# A nanobody against a CheY-like receiver domain

The binder covered a patch of helical surface on the target, where aliphatic side chains lay among glutamates, together with a neighbouring loop. The target was an Oscillatoriales response regulator with a CheY-like receiver domain and a winged-helix DNA-binding domain, although the sequence used may represent only one domain. All structures and binding effects described here were computed, not observed.

Target sequence: MNLVAKRKKILVVEDNLAYIHILKFAFEHSNWWAEAEIETVNDGKEAIDYLSRNQGNSGNHQGSDQLPHLILSDINMPHLSGLELLAWIRQTDHLKDLPFILMSSYIQPIELEIIQSLKANYYFIKPLTIPELLNNLNQTIKQLQLKEATVLEKL

Starting nanobody (VHH): QVQLQESGGGLVQSGGSLRLSCAASRNPYISIEMGWYRQAPGNQRELVASIRINGDTNYVDSVKGRFTISRDIAENTVYLQMNSLNPEDTAVYYCKGLALYRNRYSDYWGKGTQVTVSS

Residues were numbered sequentially along each chain, not by an antibody scheme. Each mutant was built on, and compared with, the best design so far, called the working design.

## The helical face

The first mutant had leucine in place of the binder's Ile30 and serine in place of Ile53, and predicted binding fell sharply. Ile30, in CDR1, had rested against target Leu83, Glu84, Ala87 and Ile114, and Ile53, in CDR2, against Glu113 and Ser117. The mutant could not be placed reliably on the target. Leucine moved a branch point and serine removed nonpolar surface, but their effects could not be separated.

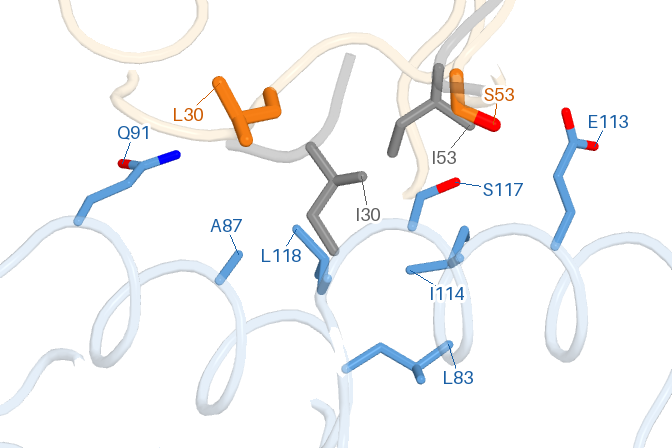
Leucine at 30 and serine at 53, laid onto the earlier pose near target Leu83, Ala87, Glu113, Ile114 and Ser117, with old side chains gray, new ones orange and target residues blue. In every panel, a dashed line is a polar contact in that particular model; the text follows the consensus of the predictions, so the two can differ.

Phenylalanine in place of the binder's Tyr105, in CDR3, was flagged as a possible large loss of affinity. The tyrosine had lain against target Ile110, and no dependable pose emerged without it. Only a hydroxyl had been removed, and the packing contact did not explain why that mattered so much.

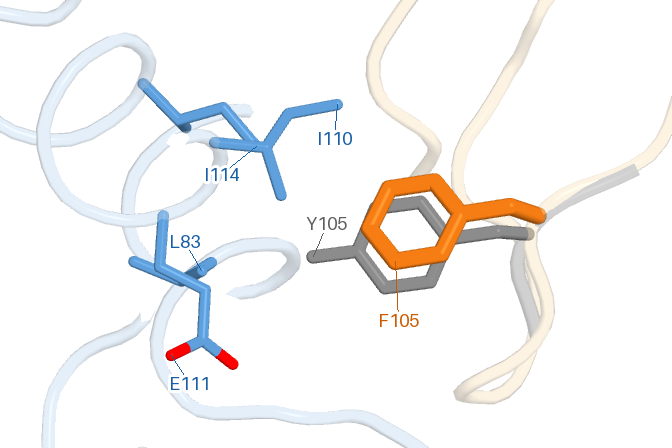
Phenylalanine in place of Tyr105, with target Leu83, Ile110, Glu111 and Ile114.

With histidine in place of Arg52, in CDR2, the nanobody became a much weaker predicted binder. The arginine had formed a salt bridge with target Glu113, whereas histidine held no lasting contact. The pose shifted, and the binder's Ile53 moved from Glu113 to Ile114. Histidine is shorter and mostly neutral, so it probably could not sustain the charge pairing.

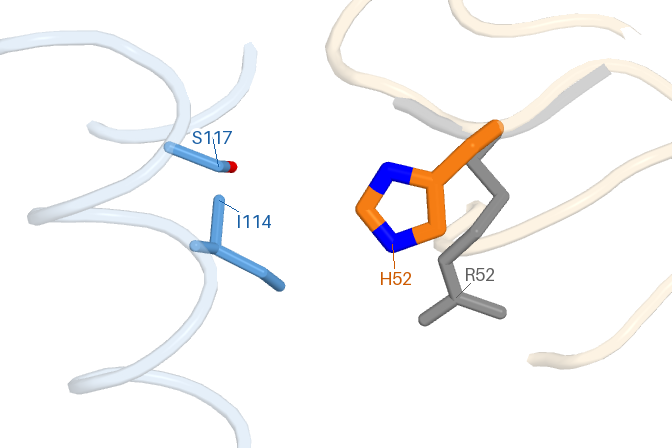
Histidine in place of Arg52, with the old binder laid onto the new pose, near target Ile114 and Ser117.

Isoleucine in place of Leu100, combined with phenylalanine in place of Tyr105, sent predicted binding steeply downward. Leu100, in CDR3, had nestled against target Leu83 and Glu84, but isoleucine only grazed Glu84 and Ile114. Phe105 had no stable partner, and the binder's Ile30 lost target Ala87. The phenylalanine had been damaging alone, so this mutant said little about the isoleucine.

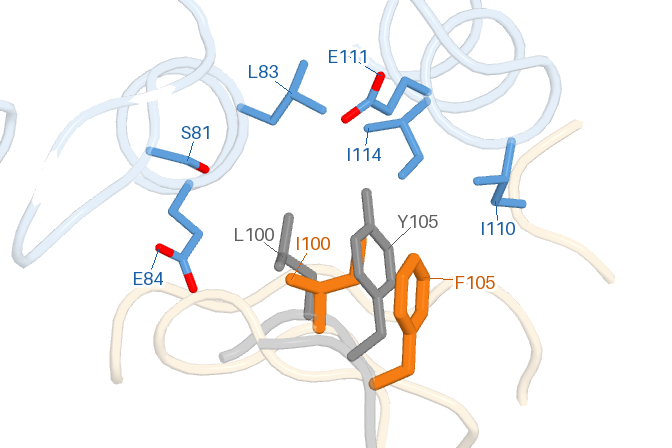
Isoleucine at 100 and phenylalanine at 105, with target Leu83, Glu84, Ile110 and Ile114.

## The Met77 loop and Glu113

Tyrosine in place of Asn103, in CDR3, was marked as a likely loss of affinity. The asparagine had hydrogen-bonded to the backbone of target Met77 and, through its own backbone, to Glu84. Tyrosine kept a bond to Met77, added one to Asn76 and touched Ser81, but the Glu84 bond disappeared. The pose shifted, detaching the binder's Leu100 from Leu83 and Glu84 and bringing its Glu75 near the like-charged target Asp93. Accommodating the ring apparently cost more than its new contacts returned.

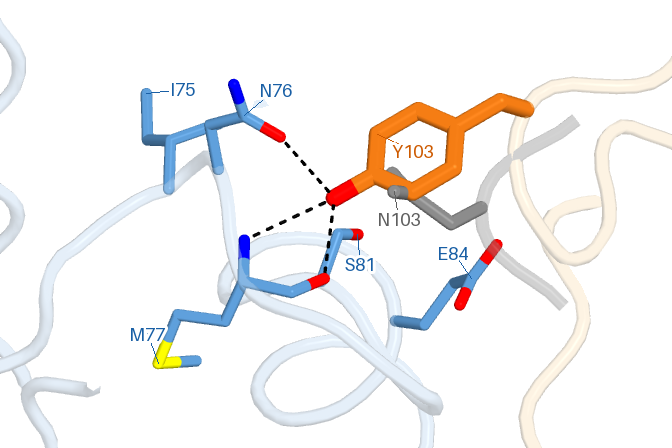
Tyrosine in place of Asn103, with target Asn76, Met77, Ser81 and Glu84.

Lysine in place of the binder's Arg52 left it binding far more weakly in the model. The salt bridge to target Glu113 gave way to a complex with no reliable pose. Since lysine is also positive, charge alone seemed insufficient, and arginine's reach and flat guanidinium group may both have mattered.

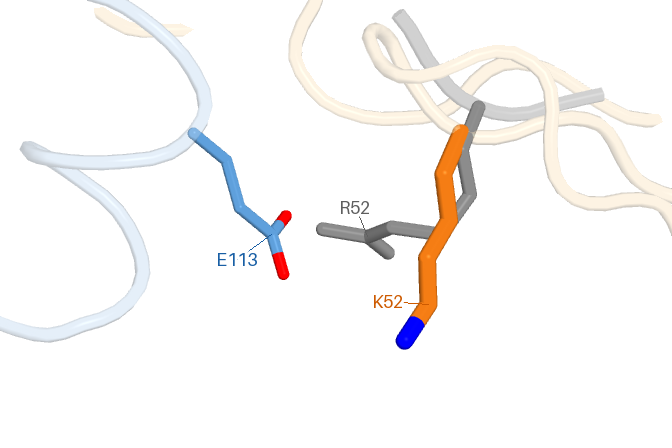
Lysine in place of Arg52, with target Glu113.

For tyrosine in place of Arg52 together with valine in place of Ile53, the predicted direction was sharply downward. The original binder residues had engaged target Glu113 and Ser117, and the mutant's placement was uncertain. Tyrosine cannot form a salt bridge, which fitted the other results at 52, but the valine's share remained unknown.

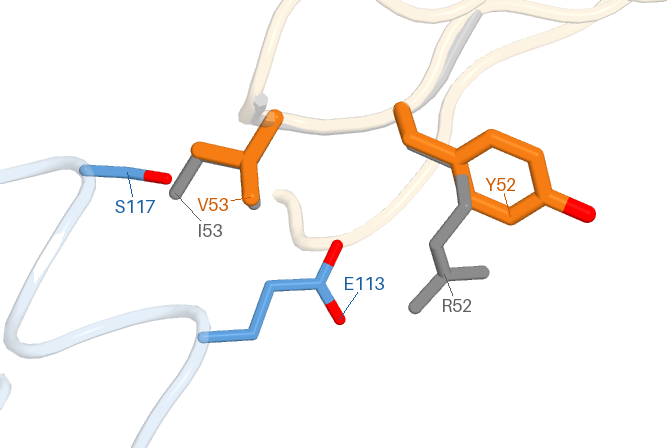
Tyrosine at 52 and valine at 53, laid onto the earlier pose, with target Glu113 and Ser117.

## Ile110 and Ile114

A mutant with tryptophan in place of Ile32, in CDR1, and histidine in place of Tyr101, in CDR3, was flagged for a possible major drop in affinity. Like the isoleucine, tryptophan contacted target Ile110 and Ile114, but the binder adopted a different pose. Histidine lost the tyrosine's faint contact with target Glu84. The bulky indole may have forced the move, although neither replacement was tested alone.

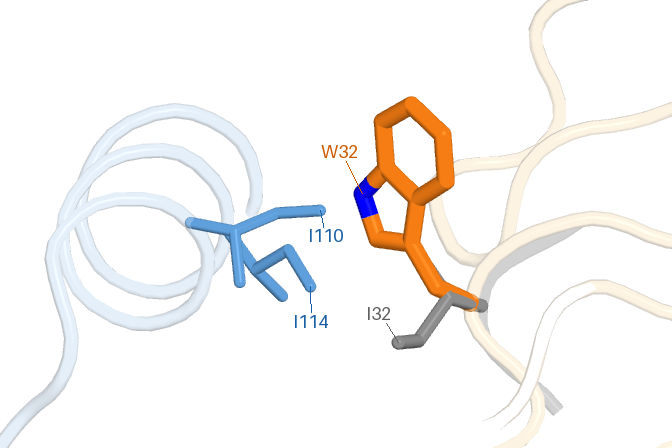
Tryptophan in place of Ile32, with the old binder laid onto the new pose, near target Ile110 and Ile114.

Leucine in place of Ile32 produced a much weaker binder by prediction. It kept target Ile114 but lost Ile110. As the pose shifted, binder Leu100 left Leu83 and Glu84, and binder Glu75 approached target Asp93. New contacts with target Ser117 and Gln91 did not compensate. Leucine and isoleucine are the same size, so this site appeared sensitive to shape.

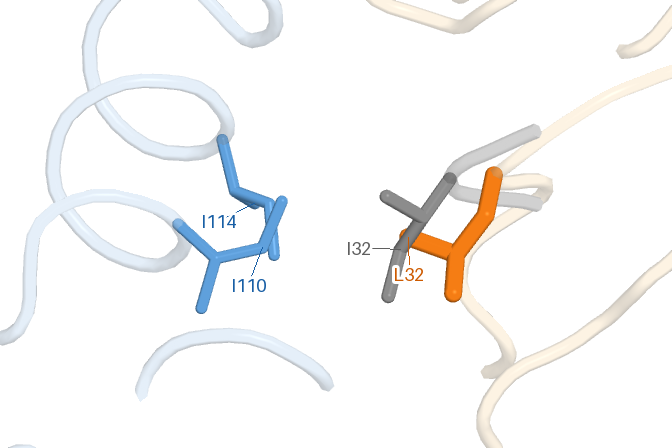
Leucine in place of Ile32, with target Ile110 and Ile114.

## CDR3 around Glu84

Isoleucine in place of Ala99, with asparagine in place of Ser106, moved predicted binding upward, and this mutant became the working design. Neither CDR3 position held a persistent target contact before or after, but the binder's Asn103 now rested on target Ser81. The pair may have adjusted the loop's conformation, though neither replacement could be credited separately.

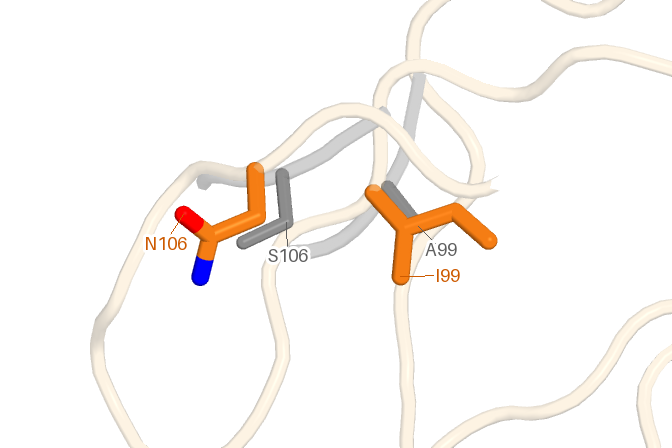
Isoleucine at 99 and asparagine at 106, with no target residue close enough to be drawn.

Phenylalanine in place of the binder's Tyr101 registered as probably neutral for affinity and was not retained. Both rings merely brushed target Glu84, and the binder's Pro28 lost a contact with target Leu80. Unlike the hydroxyl at 105, this one seemed dispensable.

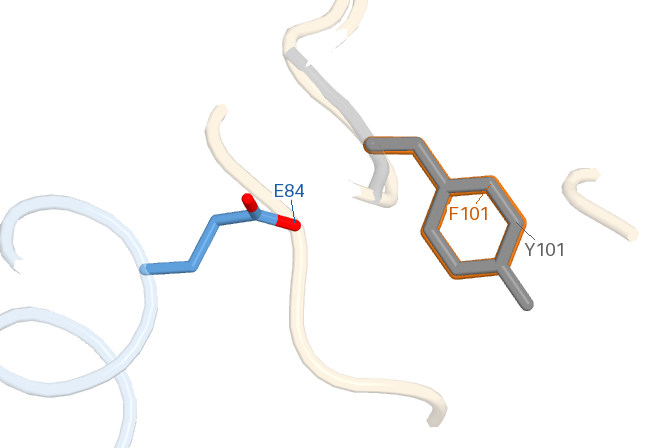
Phenylalanine in place of Tyr101, with target Glu84.

Given isoleucine in place of Leu100, now as a single replacement, the nanobody was predicted to bind more weakly. Packing against target Leu83 and Glu84 again dwindled to light contact with Glu84 and Ile114. Binder Pro28 gained target Ile48, but Ile30 lost Ala87, Asn103 lost Ser81 and Tyr105 lost Ile110. Branching nearer the backbone probably fitted this spot less well and unsettled its neighbours.

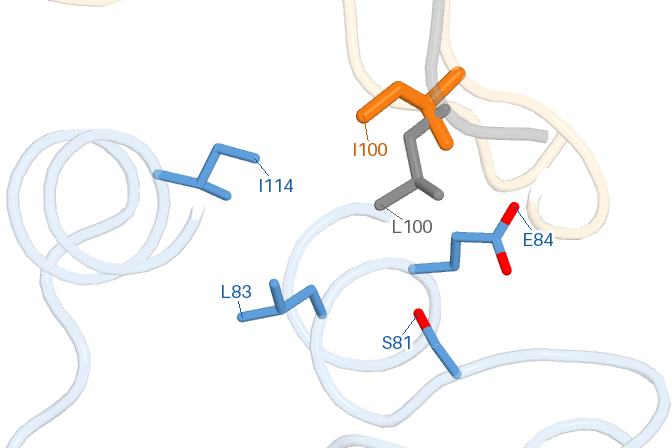
Isoleucine in place of Leu100, with target Ser81, Leu83, Glu84 and Ile114.

## CDR1 and the edges of the site

Valine in place of the binder's Ile30 raised predicted binding and was carried into the working design. Valine retained target Glu84 and Ile114 while giving up Leu83 and Ala87. Elsewhere, binder Pro28 reached target Ile48, and binder Ile53 reached Leu118. A smaller side chain with the same β-branching may have let the surrounding loops settle closer.

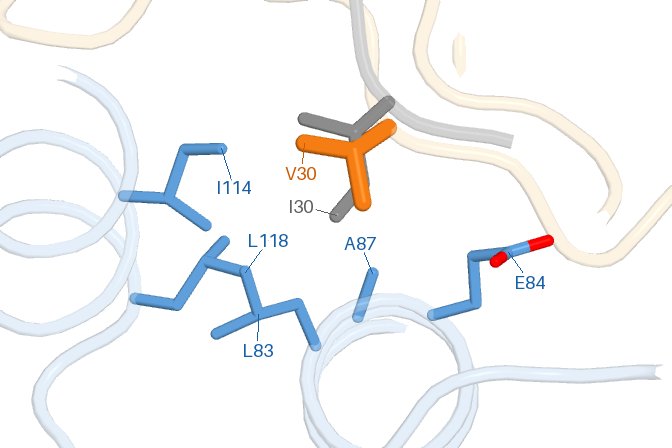
Valine in place of Ile30, with target Leu83, Glu84, Ala87, Ile114 and Leu118.

Arginine in place of the binder's Asn103 was flagged as making little expected difference to affinity, and asparagine stayed. Arginine kept the backbone bond to target Glu84, hydrogen-bonded to the Met77 backbone, and exchanged packing on Ser81 for contact along Met77, Pro78, His79 and Leu80. The wider contact brought no evident benefit, perhaps because ordering a long, flexible side chain has a cost.

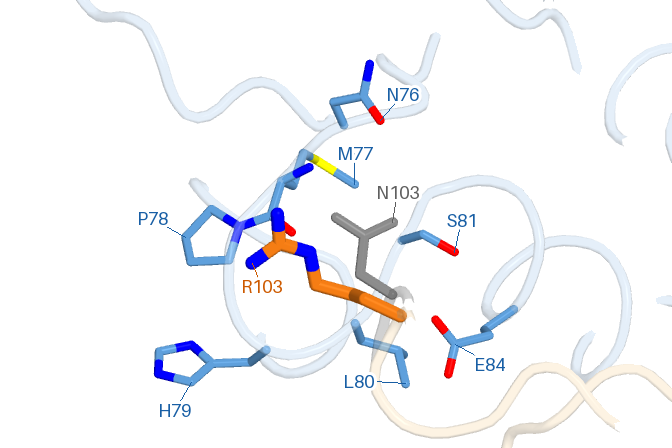
Arginine in place of Asn103, with target Met77, Pro78, His79, Leu80, Ser81 and Glu84.

With methionine in place of Tyr29, in CDR1, the nanobody became a stronger predicted binder and the new working design. Tyrosine had skimmed target Glu84, Ala87 and Gln91, and methionine skimmed only Glu84 and Ala87. However, binder Val30 now reached target Leu83, and the backbone of framework residue Ile73 hydrogen-bonded to target Gln91. Removing the rigid ring plausibly made room for this approach.

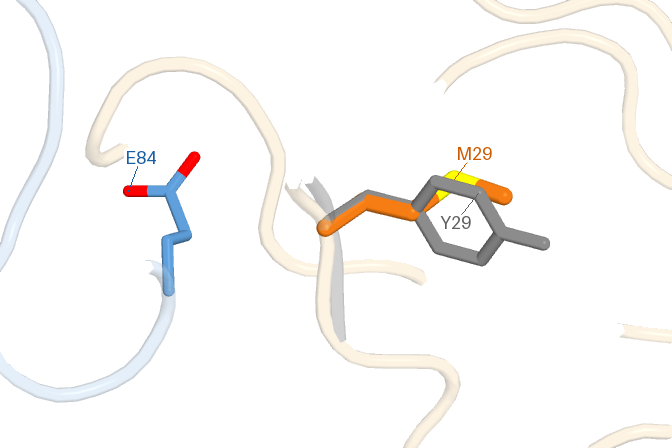
Methionine in place of Tyr29, with target Glu84.

Phenylalanine in place of the binder's Asn103 turned predicted binding downward. The ring spread along the target loop from Met77 to Ser81 and the backbone bond to Glu84 survived, but the hydrogen bond to Met77 was lost. Tyrosine had kept such a bond and also fared worse, which suggested that aromatic bulk itself suited this position poorly.

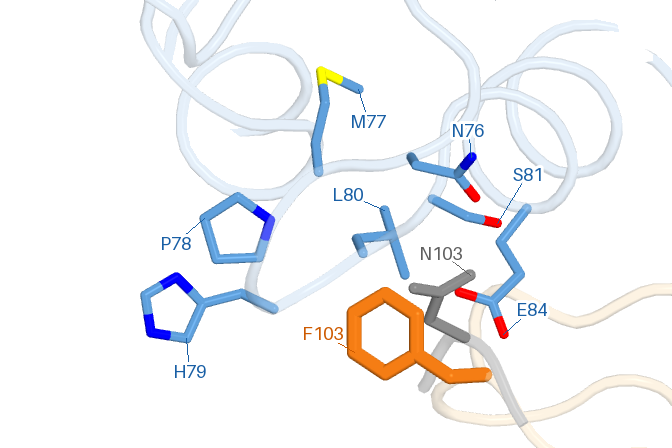
Phenylalanine in place of Asn103, with target Met77, Pro78, His79, Leu80, Ser81 and Glu84.

## What the target favored

The best design carried methionine at 29, valine at 30, isoleucine at 99 and asparagine at 106. Its predicted binding was far better than that of the starting nanobody, and its interface was modelled with confidence.

Final sequence: QVQLQESGGGLVQSGGSLRLSCAASRNPMVSIEMGWYRQAPGNQRELVASIRINGDTNYVDSVKGRFTISRDIAENTVYLQMNSLNPEDTAVYYCKGLILYRNRYNDYWGKGTQVTVSS

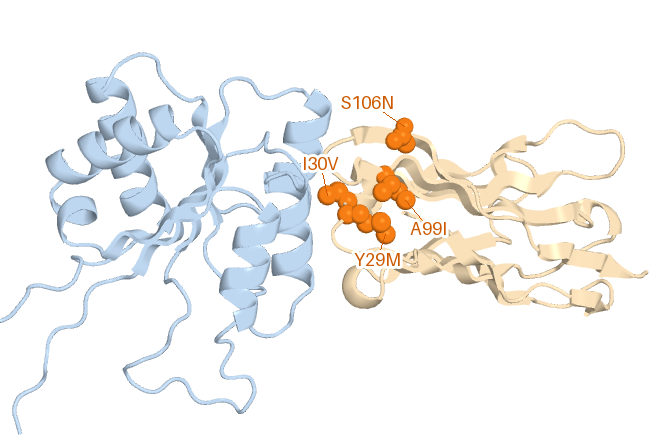
The final complex, with the target pale blue, the binder pale orange and side chains that differ from the start as orange spheres.

The predictions favored closely fitted aliphatic side chains on the helical face: binder Ile32 against target Ile110 and Ile114, Leu100 against Leu83 and Glu84, and a compact valine at 30. They also favored tyrosine at 105 beside target Ile110 and arginine at 52 opposite Glu113. At 103, asparagine or arginine offered a hydrogen bond to the Met77 backbone, while the binder's backbone at 102 and 103 engaged Glu84. Binder Pro28, against Ile48, Leu80 and Trp88, and Ile53, against Glu113, Ser117 and Leu118, completed the packing, though neither was varied alone.

The predictions argued against exchanging leucine and isoleucine at 32 or 100, removing the hydroxyl at 105, replacing Arg52 even with lysine, or putting an aromatic ring at 103. Predicted gains came instead from trimming position 30 and from changing residues with little or no target contact, at 29 and jointly at 99 and 106, while the central contacts stayed in place.